# Antibody replacements against an Acinetobacter plasmid stabilization system protein

Target sequence: MKVIFTKQAENDLEQIADFIALDNPIRALSFIKELEQKSLAIADMPKAFPIVSELPELNIRRRVYQNYSIFFCIEVEGIFIVRILNSTMNYTALFES

Starting antibody Fv, numbered sequentially along each chain: VH: EVQLVESGGGLVQPGGSLRLSCAASGFTFKFYDMHWVRQAPGKGLEWVASIDVFFGDTSYADSVKGRFTISADTSKNTAYLQMNSLRAEDTAVYYCAREINEYYVGGRNELFDYWGQGTLVTVSS VL: DIQMTQSPSSLSASVGDRVTITCRASQSISSKLAWYQQKPGKAPKLLIYSASTLQSGVPSRFSGSRSGTDFTLTISSLQPEDFATYYCQQYKSLPLTFGQGTKVEIK

The predicted pose of the binder on its target:
């Protein structure tokens, strides 16, 4: 089952890298690679990660890695990584529009 | 099999309105960006508008901004282009196009791997 | 806005010829360039993206290259089905812009 990053998820990764690089450019690169690897690994057991209870109609699932949440959907075409956001963010507003 | 089918083109007077439809099938429509690209008779290609179907973000060429509205309905797997205040220079074949969505290509990928066959809009007195 | 200047505007060639089409960006676009083929009455078809990556199902006689802001589409041995109009397109930034096209005609 393939893993597909949406345009917004790729932009999220870029913004995370830019944020970390303000203080630690080497860690920014390594951390983005870790997030990518955790996203790819969702395909091993995608239903092991819970549906986001605040948004049940969207069937969006969440994998937590350190301070970040990887939001994804399981579709016929593959696993779509929809957003990668700081876990403390009020993300429900981003999905409700 | 990915398919895009445009409809709604026709003859319209200057200042008129028209709504184009792009019916999509064979892919997970809600997770792709959709675009309209037009081609005036005997001329090259001009990008018109884009939509992020899932989040609803839109962008427009300056030539159509304020007059055209792109939208999408995920329940119908259909993108739309509402064209108002039409001008003679809007005469073209209008294509809908799917933005490529490749696994981890990095950065912007605003290029089009599938196109519809197009629908002709003629703006003439 | 990034302007894409495509040359030549047209060319005549025979089956078996090596054909080269060029496209110049008005500013750096990295490798964010695509090539399309369009036959009369048909929609464009993606040939190449990222300047040199061949789209699936496209014959290996098509290739793309980049030198700075200059981009080249090459058809190593022209076939009868290759007579068409070719467009480059940048996707570095909005608005997305196309070259004016190169019509490849039979000699």
């Amino acid at each position: 089952m393939k893993v597909i990053f949406t345009k917004q998820a790729e932009n999220d990764l870029e913004q995370i890298a830019d944020f970390i690089a303000l203080d630690n450019p080497i860690r920014a690169l390594s951390f983005i690679k870790e997030l990518e690897q955790k996203s790819l690994a969702i395909a091993d057991m995608p239903k092991a990660f819970p549906i986001v209870s605040e948004l049940p109609e969207l069937n969006i699932r969440r994998r937590v890695y350190q301070n970040y949440s990887i939001f994804f959907c399981i579709e016929v075409e593959g696993i779509f990584i929809v957003r990668i956001l700081n876990s403390t963010m009020n993300y429900t507003a981003l999905f409700e529009s | 099999e990915v398919q895009l089918v445009e409809s709604g083109g026709g003859l319209v007077q200057p200042g008129g309105s028209l709504r184009l439809s792009c019916a999509a099938s064979g892919f997970t429509f809600k997770f792709y960006d959709m675009h309209w690209v037009r081609q005036a008779p005997g001329k090259g290609l001009e990008w018109v508008a884009s939509i992020d179907v899932f989040f609803g973000d839109t962008s427009y060429a300056d030539s159509v901004k304020g007059r055209f509205t792109i939208s999408a309905d995920t329940s119908k797997n259909t993108a739309y282009l509402q064209m108002n205040s039409l001008r003679a220079e809007d005469t073209a074949v209008y294509y809908c196009a799917r933005e490529i969505n490749e696994y981890y290509v990095g950065g912007r990928n605003e290029l089009f791997d599938y196109w519809g066959q197009g629908t002709l809009v003629t703006v003439s007195s | 806005d990034i302007q894409m200047t495509q040359s030549p505007s047209s060319l005549s060639a025979s089956v078996g010829d090596r054909v080269t089409i060029t496209c110049r960006a008005s500013q750096s676009i990295s490798s964010k360039l695509a090539w399309y083929q369009q036959k009369p009455g048909k929609a464009p078809k993606l040939l190449i993206y990222s300047a040199s990556t061949l789209q699936s199902g496209v014959p290996s006689r098509f290739s793309g290259s980049r030198s700075g802001t200059d981009f080249t589409l090459t058809i190593s041995s022209l076939q009868p089905e290759d007579f068409a109009t070719y467009y480059c397109q940048q996707y570095k930034s909005l608005p997305l812009t196309f070259g004016q096209g190169t019509k490849v005609e039979i000699k």

All structures and effects on binding are computational predictions, not measurements.

## Heavy Glu102 to Ser

Heavy Glu102, in CDR-H3, only grazes target Glu10. Replacement with serine is predicted to be neutral, so the starting design remains the incumbent. Ser102 forms a backbone hydrogen bond with target Phe5, and its neighbors reach target Lys2, Ile4 and Leu13, without apparent net benefit.

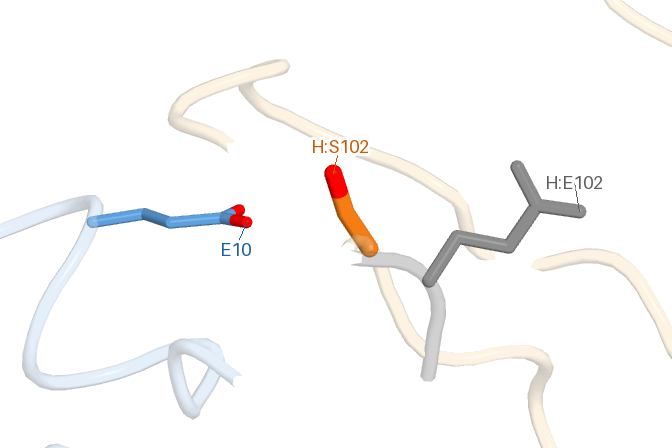
Heavy Glu102 to Ser near target Glu10, with the old side chain gray, the new one orange and target residues blue. In every panel, a dashed line is a polar contact in that particular model; some don't hold up in repeat predictions, and the text doesn't count them.

## Heavy Tyr103 to Glu

Heavy Tyr103 rests against target Phe5. Glutamate here is predicted to weaken binding and is not kept. It meets target Lys2 without forming a salt bridge, and new contacts by its neighbors apparently fail to offset the lost aromatic packing.

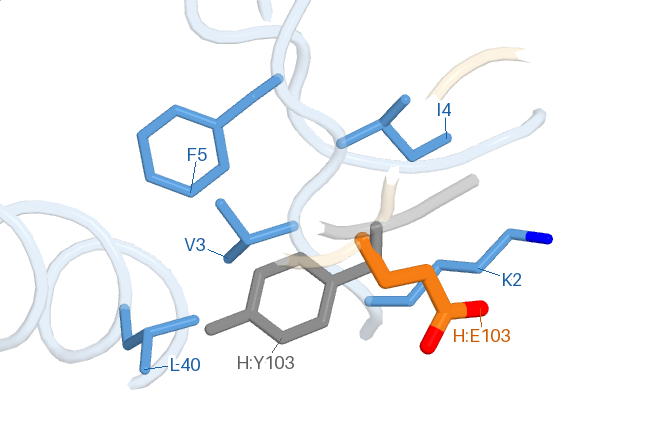
Heavy Tyr103 to Glu, with target Lys2 and Phe5.

## Heavy Asp57 to Ser and Tyr104 to Gly

Heavy Asp57 brushes target Gln8, while heavy Tyr104 packs against and hydrogen-bonds to target Glu36. The pair is predicted to be neutral, and the incumbent stays. Neither new residue holds a lasting contact, suggesting that both original side chains are dispensable.

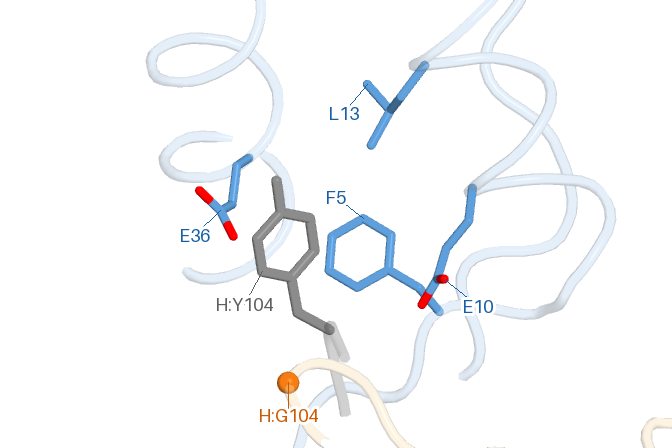
Heavy Tyr104 to Gly, with target Phe5 and Glu36.

## Heavy Phe55 to Met

Heavy Phe55, in CDR-H2, lies against target Gln8, Val82, Arg83 and Phe95. The methionine candidate is expected to be a much weaker binder and is dropped. No reliable complex emerges, so this design may depend on the ring's broad packing.

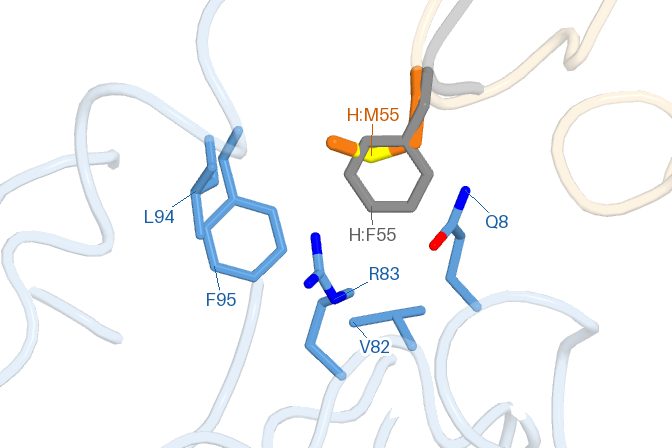
Heavy Phe55 to Met, with target Gln8, Val82, Arg83 and Phe95.

## Heavy Phe55 to Gln and Tyr103 to Leu

These replacements remove the heavy-chain rings that meet the target's Val82 patch and Phe5, respectively. Together they are predicted to impair binding severely and are discarded. The binding mode is uncertain, and the damage cannot be assigned to either replacement.

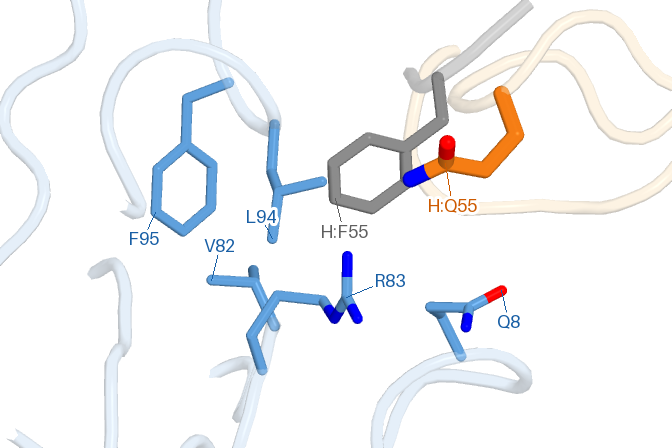
Heavy Phe55 to Gln, with target Val82 and Phe95.

## Heavy Asp52 to Gln and Tyr103 to Glu

Heavy Asp52 lightly touches target Gln8, and heavy Tyr103 packs against target Phe5. This candidate is expected to be a stronger binder and becomes the incumbent.

Glu103 now forms a salt bridge with target Lys2. Heavy Asn101 meets target Ile4, while heavy Val105 and the backbone of heavy Glu102 engage target Phe5. Because Glu103 alone was unfavorable, Gln52 makes the difference in this pairing, though its slight contacts with target Lys7 and Gln8 do not explain how.

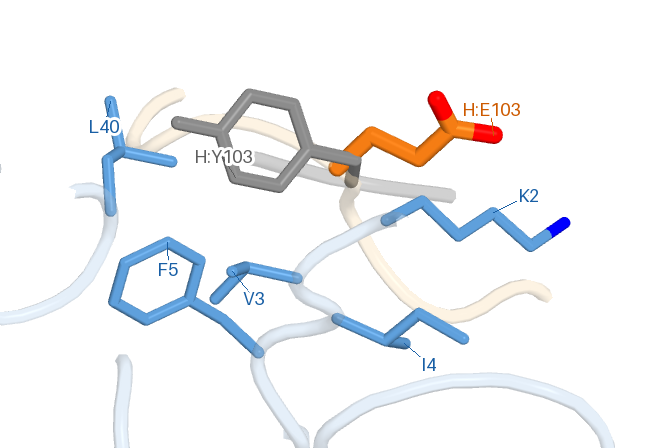
Heavy Tyr103 to Glu, with target Lys2, Ile4 and Phe5.

## Heavy Glu102 to Ser, alongside Gln52 and Glu103

In the incumbent, heavy Glu102 makes a backbone hydrogen bond with target Phe5. Serine is now predicted to strengthen binding greatly and is carried forward. The bond persists, so contacts alone do not explain the gain. A small, uncharged residue may fit better between heavy Glu103 and target Glu10, which could be why a previously neutral replacement now matters.

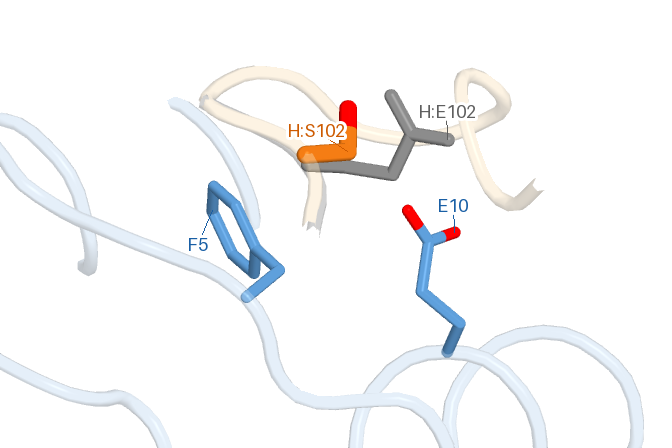
Heavy Glu102 to Ser, with target Phe5 and Glu10.

## Heavy Phe27 to Trp

Heavy Phe27, in CDR-H1, makes only glancing contact with target Glu77. Tryptophan is predicted to be deleterious and is not adopted. Its own contact stays marginal, but heavy Lys30 loses its salt bridge to target Glu75, and heavy Tyr32 releases target Glu77. The larger ring probably shifts the loop.

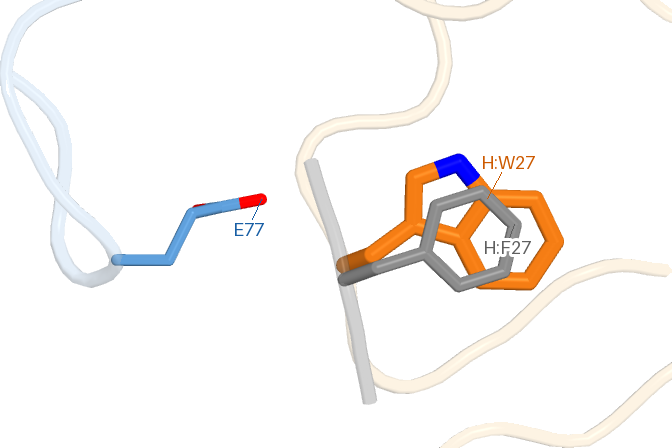
Heavy Phe27 to Trp, near target Glu77.

## Heavy Ser102 to Ile and Gly107 to Lys

Heavy Ser102 pairs with the backbone of target Phe5, and heavy Gly107 skims target Glu10. A much weaker binder is expected, so the incumbent stands. The pairing disappears, as does a backbone hydrogen bond from heavy Gly106 to target Glu10, and Lys107 gains no salt bridge. Either added side chain could distort CDR-H3.

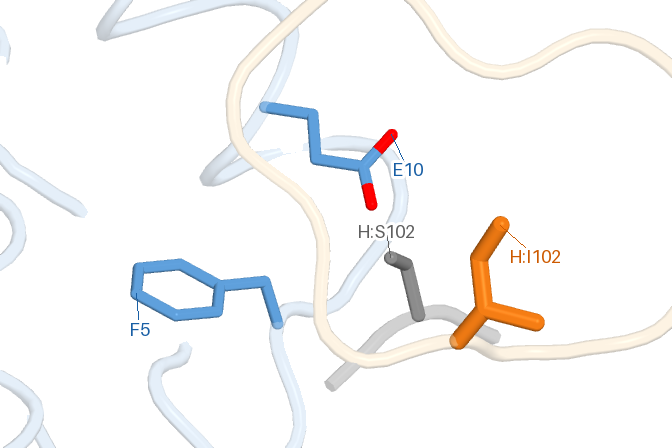
Heavy Ser102 to Ile, with target Phe5 and Glu10.

## Heavy Gln52 to Leu and Phe54 to Tyr

Heavy Gln52 grazes target Lys7 and Gln8, while heavy Phe54 contacts target Val82 and Phe95. The combination is predicted to impair binding and is set aside. Leu52 packs against target Lys7, and Tyr54 keeps the ring's partners. A hydroxyl in a nonpolar patch or leucine beside polar groups could be responsible.

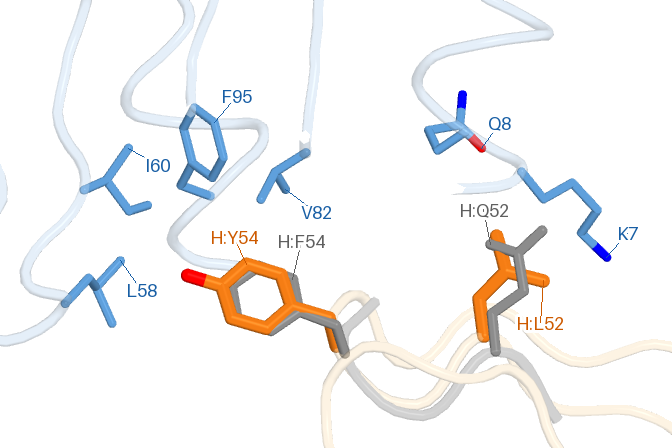
Heavy Gln52 to Leu and Phe54 to Tyr, with target Lys7, Gln8, Val82 and Phe95.

## Heavy Phe55 to Met, alongside Gln52, Ser102 and Glu103

Heavy Phe55 still touches target Gln8, Val82, Arg83 and Phe95. This time methionine is predicted to be neutral, and the incumbent keeps phenylalanine. Met55 contacts target Leu94 instead. The replacements adopted since the start may secure the complex enough to tolerate losing the ring.

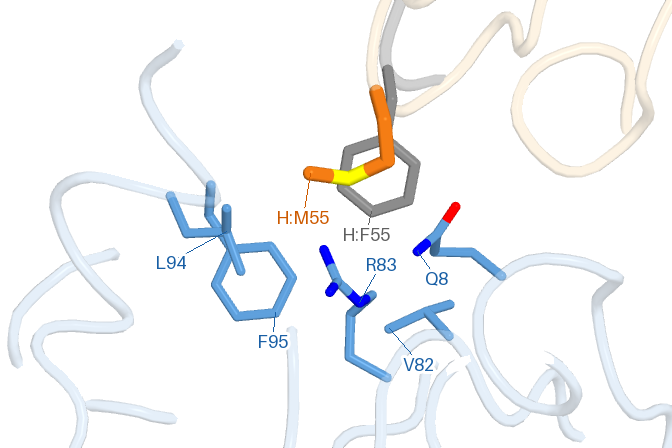
Heavy Phe55 to Met, with target Val82, Leu94 and Phe95.

## Heavy Phe31 to Leu

Heavy Phe31 covers target Cys73, Glu75, Phe80 and Val82. Leucine is predicted to weaken binding sharply and is rejected. It no longer reaches Val82, and heavy Thr28, Lys30 and Tyr32 lose contacts with target Phe80, Glu75 and Glu77, respectively. The ring seems to seat the whole CDR-H1 loop.

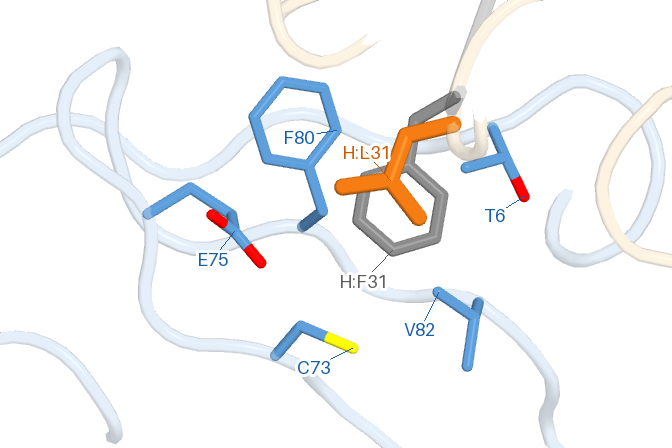
Heavy Phe31 to Leu, with target Cys73, Glu75, Phe80 and Val82.

## Heavy Phe54 to Arg

Heavy Phe54 sits against target Val82 and Phe95. Arginine is predicted to be strongly deleterious, leaving the incumbent in place. It scarcely reaches target Ile60 and Phe95, and heavy Thr28, Lys30 and Tyr32 again lose contacts. A charge probably suits this hydrophobic patch poorly enough to unsettle the adjacent loop.

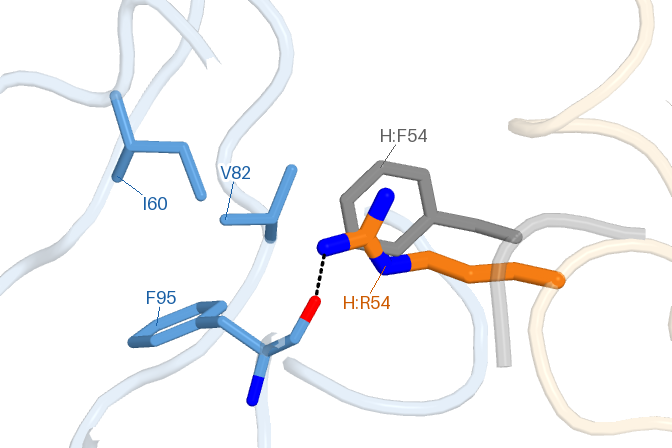
Heavy Phe54 to Arg, with target Ile60, Val82 and Phe95.

## Heavy Tyr32 to Trp and Asn101 to Trp

Heavy Tyr32 hydrogen-bonds to target Glu77 and packs against it and Phe80; heavy Asn101 contacts target Ile4. The candidate is expected to be a far weaker binder and is dropped. It has no dependable modelled placement. Crowding by either tryptophan is plausible, as is loss of the tyrosine hydroxyl.

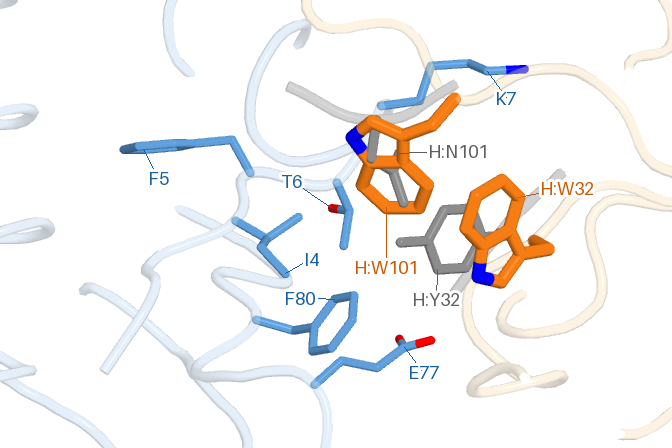
Heavy Tyr32 to Trp and Asn101 to Trp, with target Ile4, Glu77 and Phe80.

## Heavy Val105 to Arg

Heavy Val105 nestles against target Phe5, Leu13 and Glu36, with a backbone hydrogen bond to Glu36. Arginine is predicted to impair binding and is not retained. It keeps only the Glu36 packing and forms no salt bridge. Although heavy Tyr104 gains contact with target Leu40, the site appears to prefer a compact hydrophobic group.

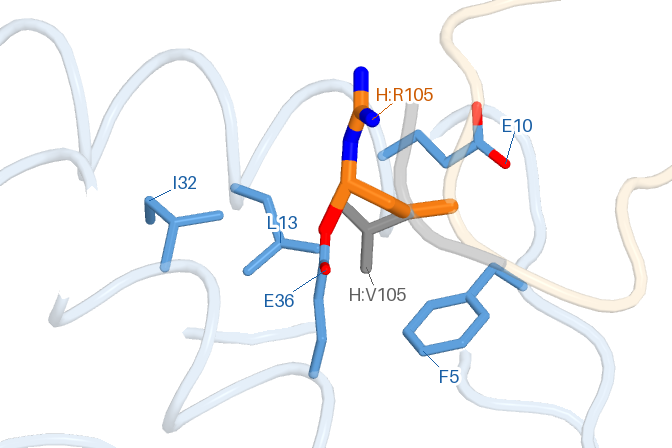
Heavy Val105 to Arg, with target Phe5, Leu13 and Glu36.

## Heavy Thr28 to Phe

Heavy Thr28 packs against target Glu75 and Phe80 and hydrogen-bonds to target Glu77 through side chain and backbone. Phenylalanine is predicted to weaken binding drastically, so threonine stays. The complex cannot be modelled with confidence, perhaps because a bulky ring lacking a hydroxyl fits poorly among these acidic residues.

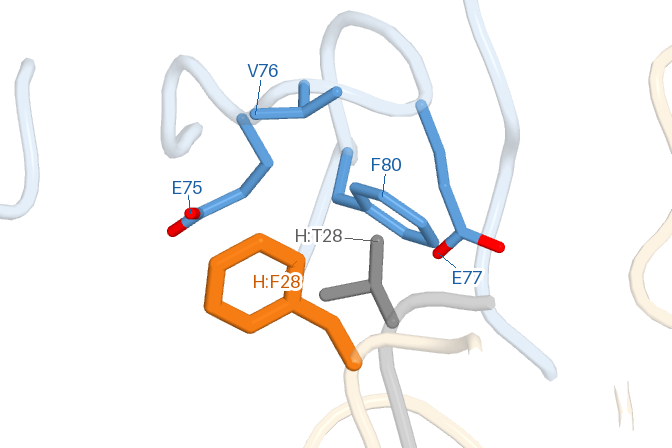
Heavy Thr28 to Phe, with target Glu75, Glu77 and Phe80.

## Heavy Thr28 to Ser and Ser102 to Arg

Heavy Thr28 engages target Glu75, Glu77 and Phe80, while heavy Ser102 bonds to the backbone of target Phe5. The pair is predicted to be highly deleterious and is discarded.

Ser28 hydrogen-bonds to both glutamates but loses Phe80, and Arg102 loses the backbone pairing. The salt bridges of heavy Lys30 and Glu103 also vanish, along with the backbone bond of heavy Val105. Bulk at heavy position 102 is again a suspect, though it has not been tested alone.

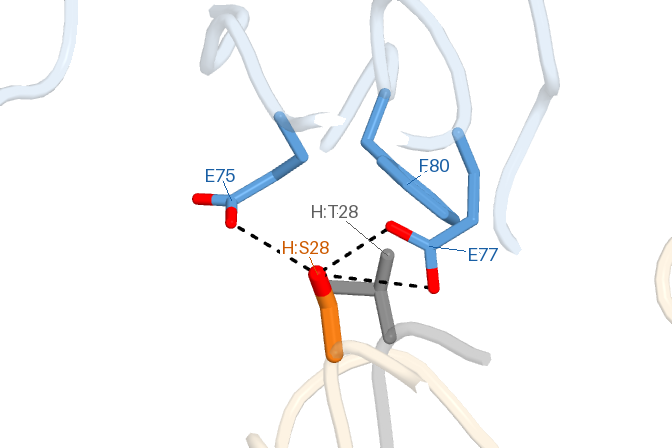
Heavy Thr28 to Ser, with target Glu75, Glu77 and Phe80.

## Heavy Asp33 to Thr

Heavy Asp33 forms a salt bridge with target Lys7. Threonine is predicted to improve binding, and this candidate becomes the incumbent. Thr33 and heavy Gln52 now pack against Lys7, and heavy Arg108 gains a salt bridge to target Glu14. With heavy Glu99 and Glu110 already pairing with the lysine, a third carboxylate may be worth less than packing.

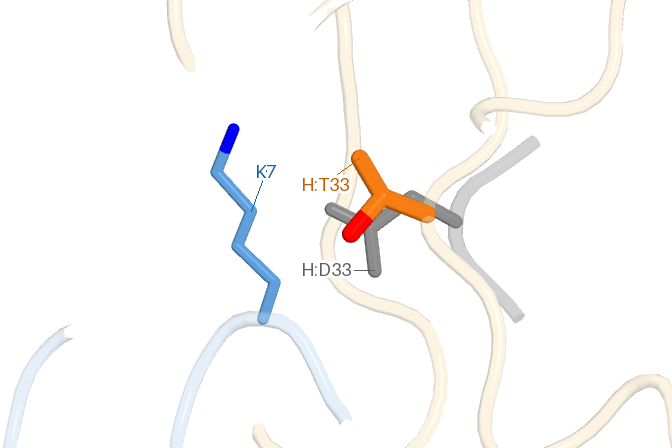
Heavy Asp33 to Thr, with target Lys7.

## What the target wants from a binder

The best design carries heavy Asp33 to Thr, Asp52 to Gln, Glu102 to Ser and Tyr103 to Glu, with the light chain unchanged. Its interface is confidently modelled, and it is expected to be a much stronger binder than the starting design.

Final sequence: VH: EVQLVESGGGLVQPGGSLRLSCAASGFTFKFYTMHWVRQAPGKGLEWVASIQVFFGDTSYADSVKGRFTISADTSKNTAYLQMNSLRAEDTAVYYCAREINSEYVGGRNELFDYWGQGTLVTVSS VL: DIQMTQSPSSLSASVGDRVTITCRASQSISSKLAWYQQKPGKAPKLLIYSASTLQSGVPSRFSGSRSGTDFTLTISSLQPEDFATYYCQQYKSLPLTFGQGTKVEIK

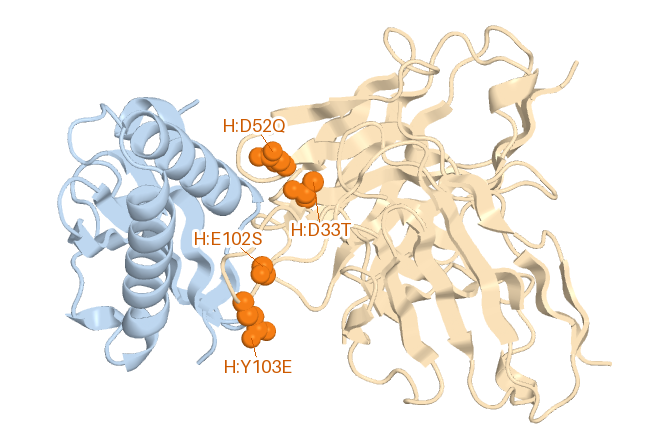
The final complex, with the target pale blue, the binder pale orange and the replaced side chains as orange spheres.

The predictions favor aromatic rings at heavy Phe31 and Phe54, against the target surface formed by Cys73, Phe80, Val82 and Phe95. Heavy Phe55 extends this packing, although methionine is tolerated in a later background. Target Glu75 and Glu77 suit the hydroxyls of heavy Thr28 and Tyr32 and the charge of heavy Lys30.

In CDR-H3, the predictions favor a small Ser102 bonded to the backbone of target Phe5, a hydrophobic Val105 against target Phe5 and Leu13, and an acidic Glu103 facing target Lys2, provided heavy Gln52 accompanies it. Target Lys7 is best served by heavy Glu99 and Glu110, with uncharged packing from heavy Thr33 and Gln52.

They disfavor larger rings at heavy positions 27 and 28, leucine at 31, and arginine at 54 or 105. Bulk at heavy positions 32, 101, 102 and 107 also looks risky, though that evidence comes only from paired replacements.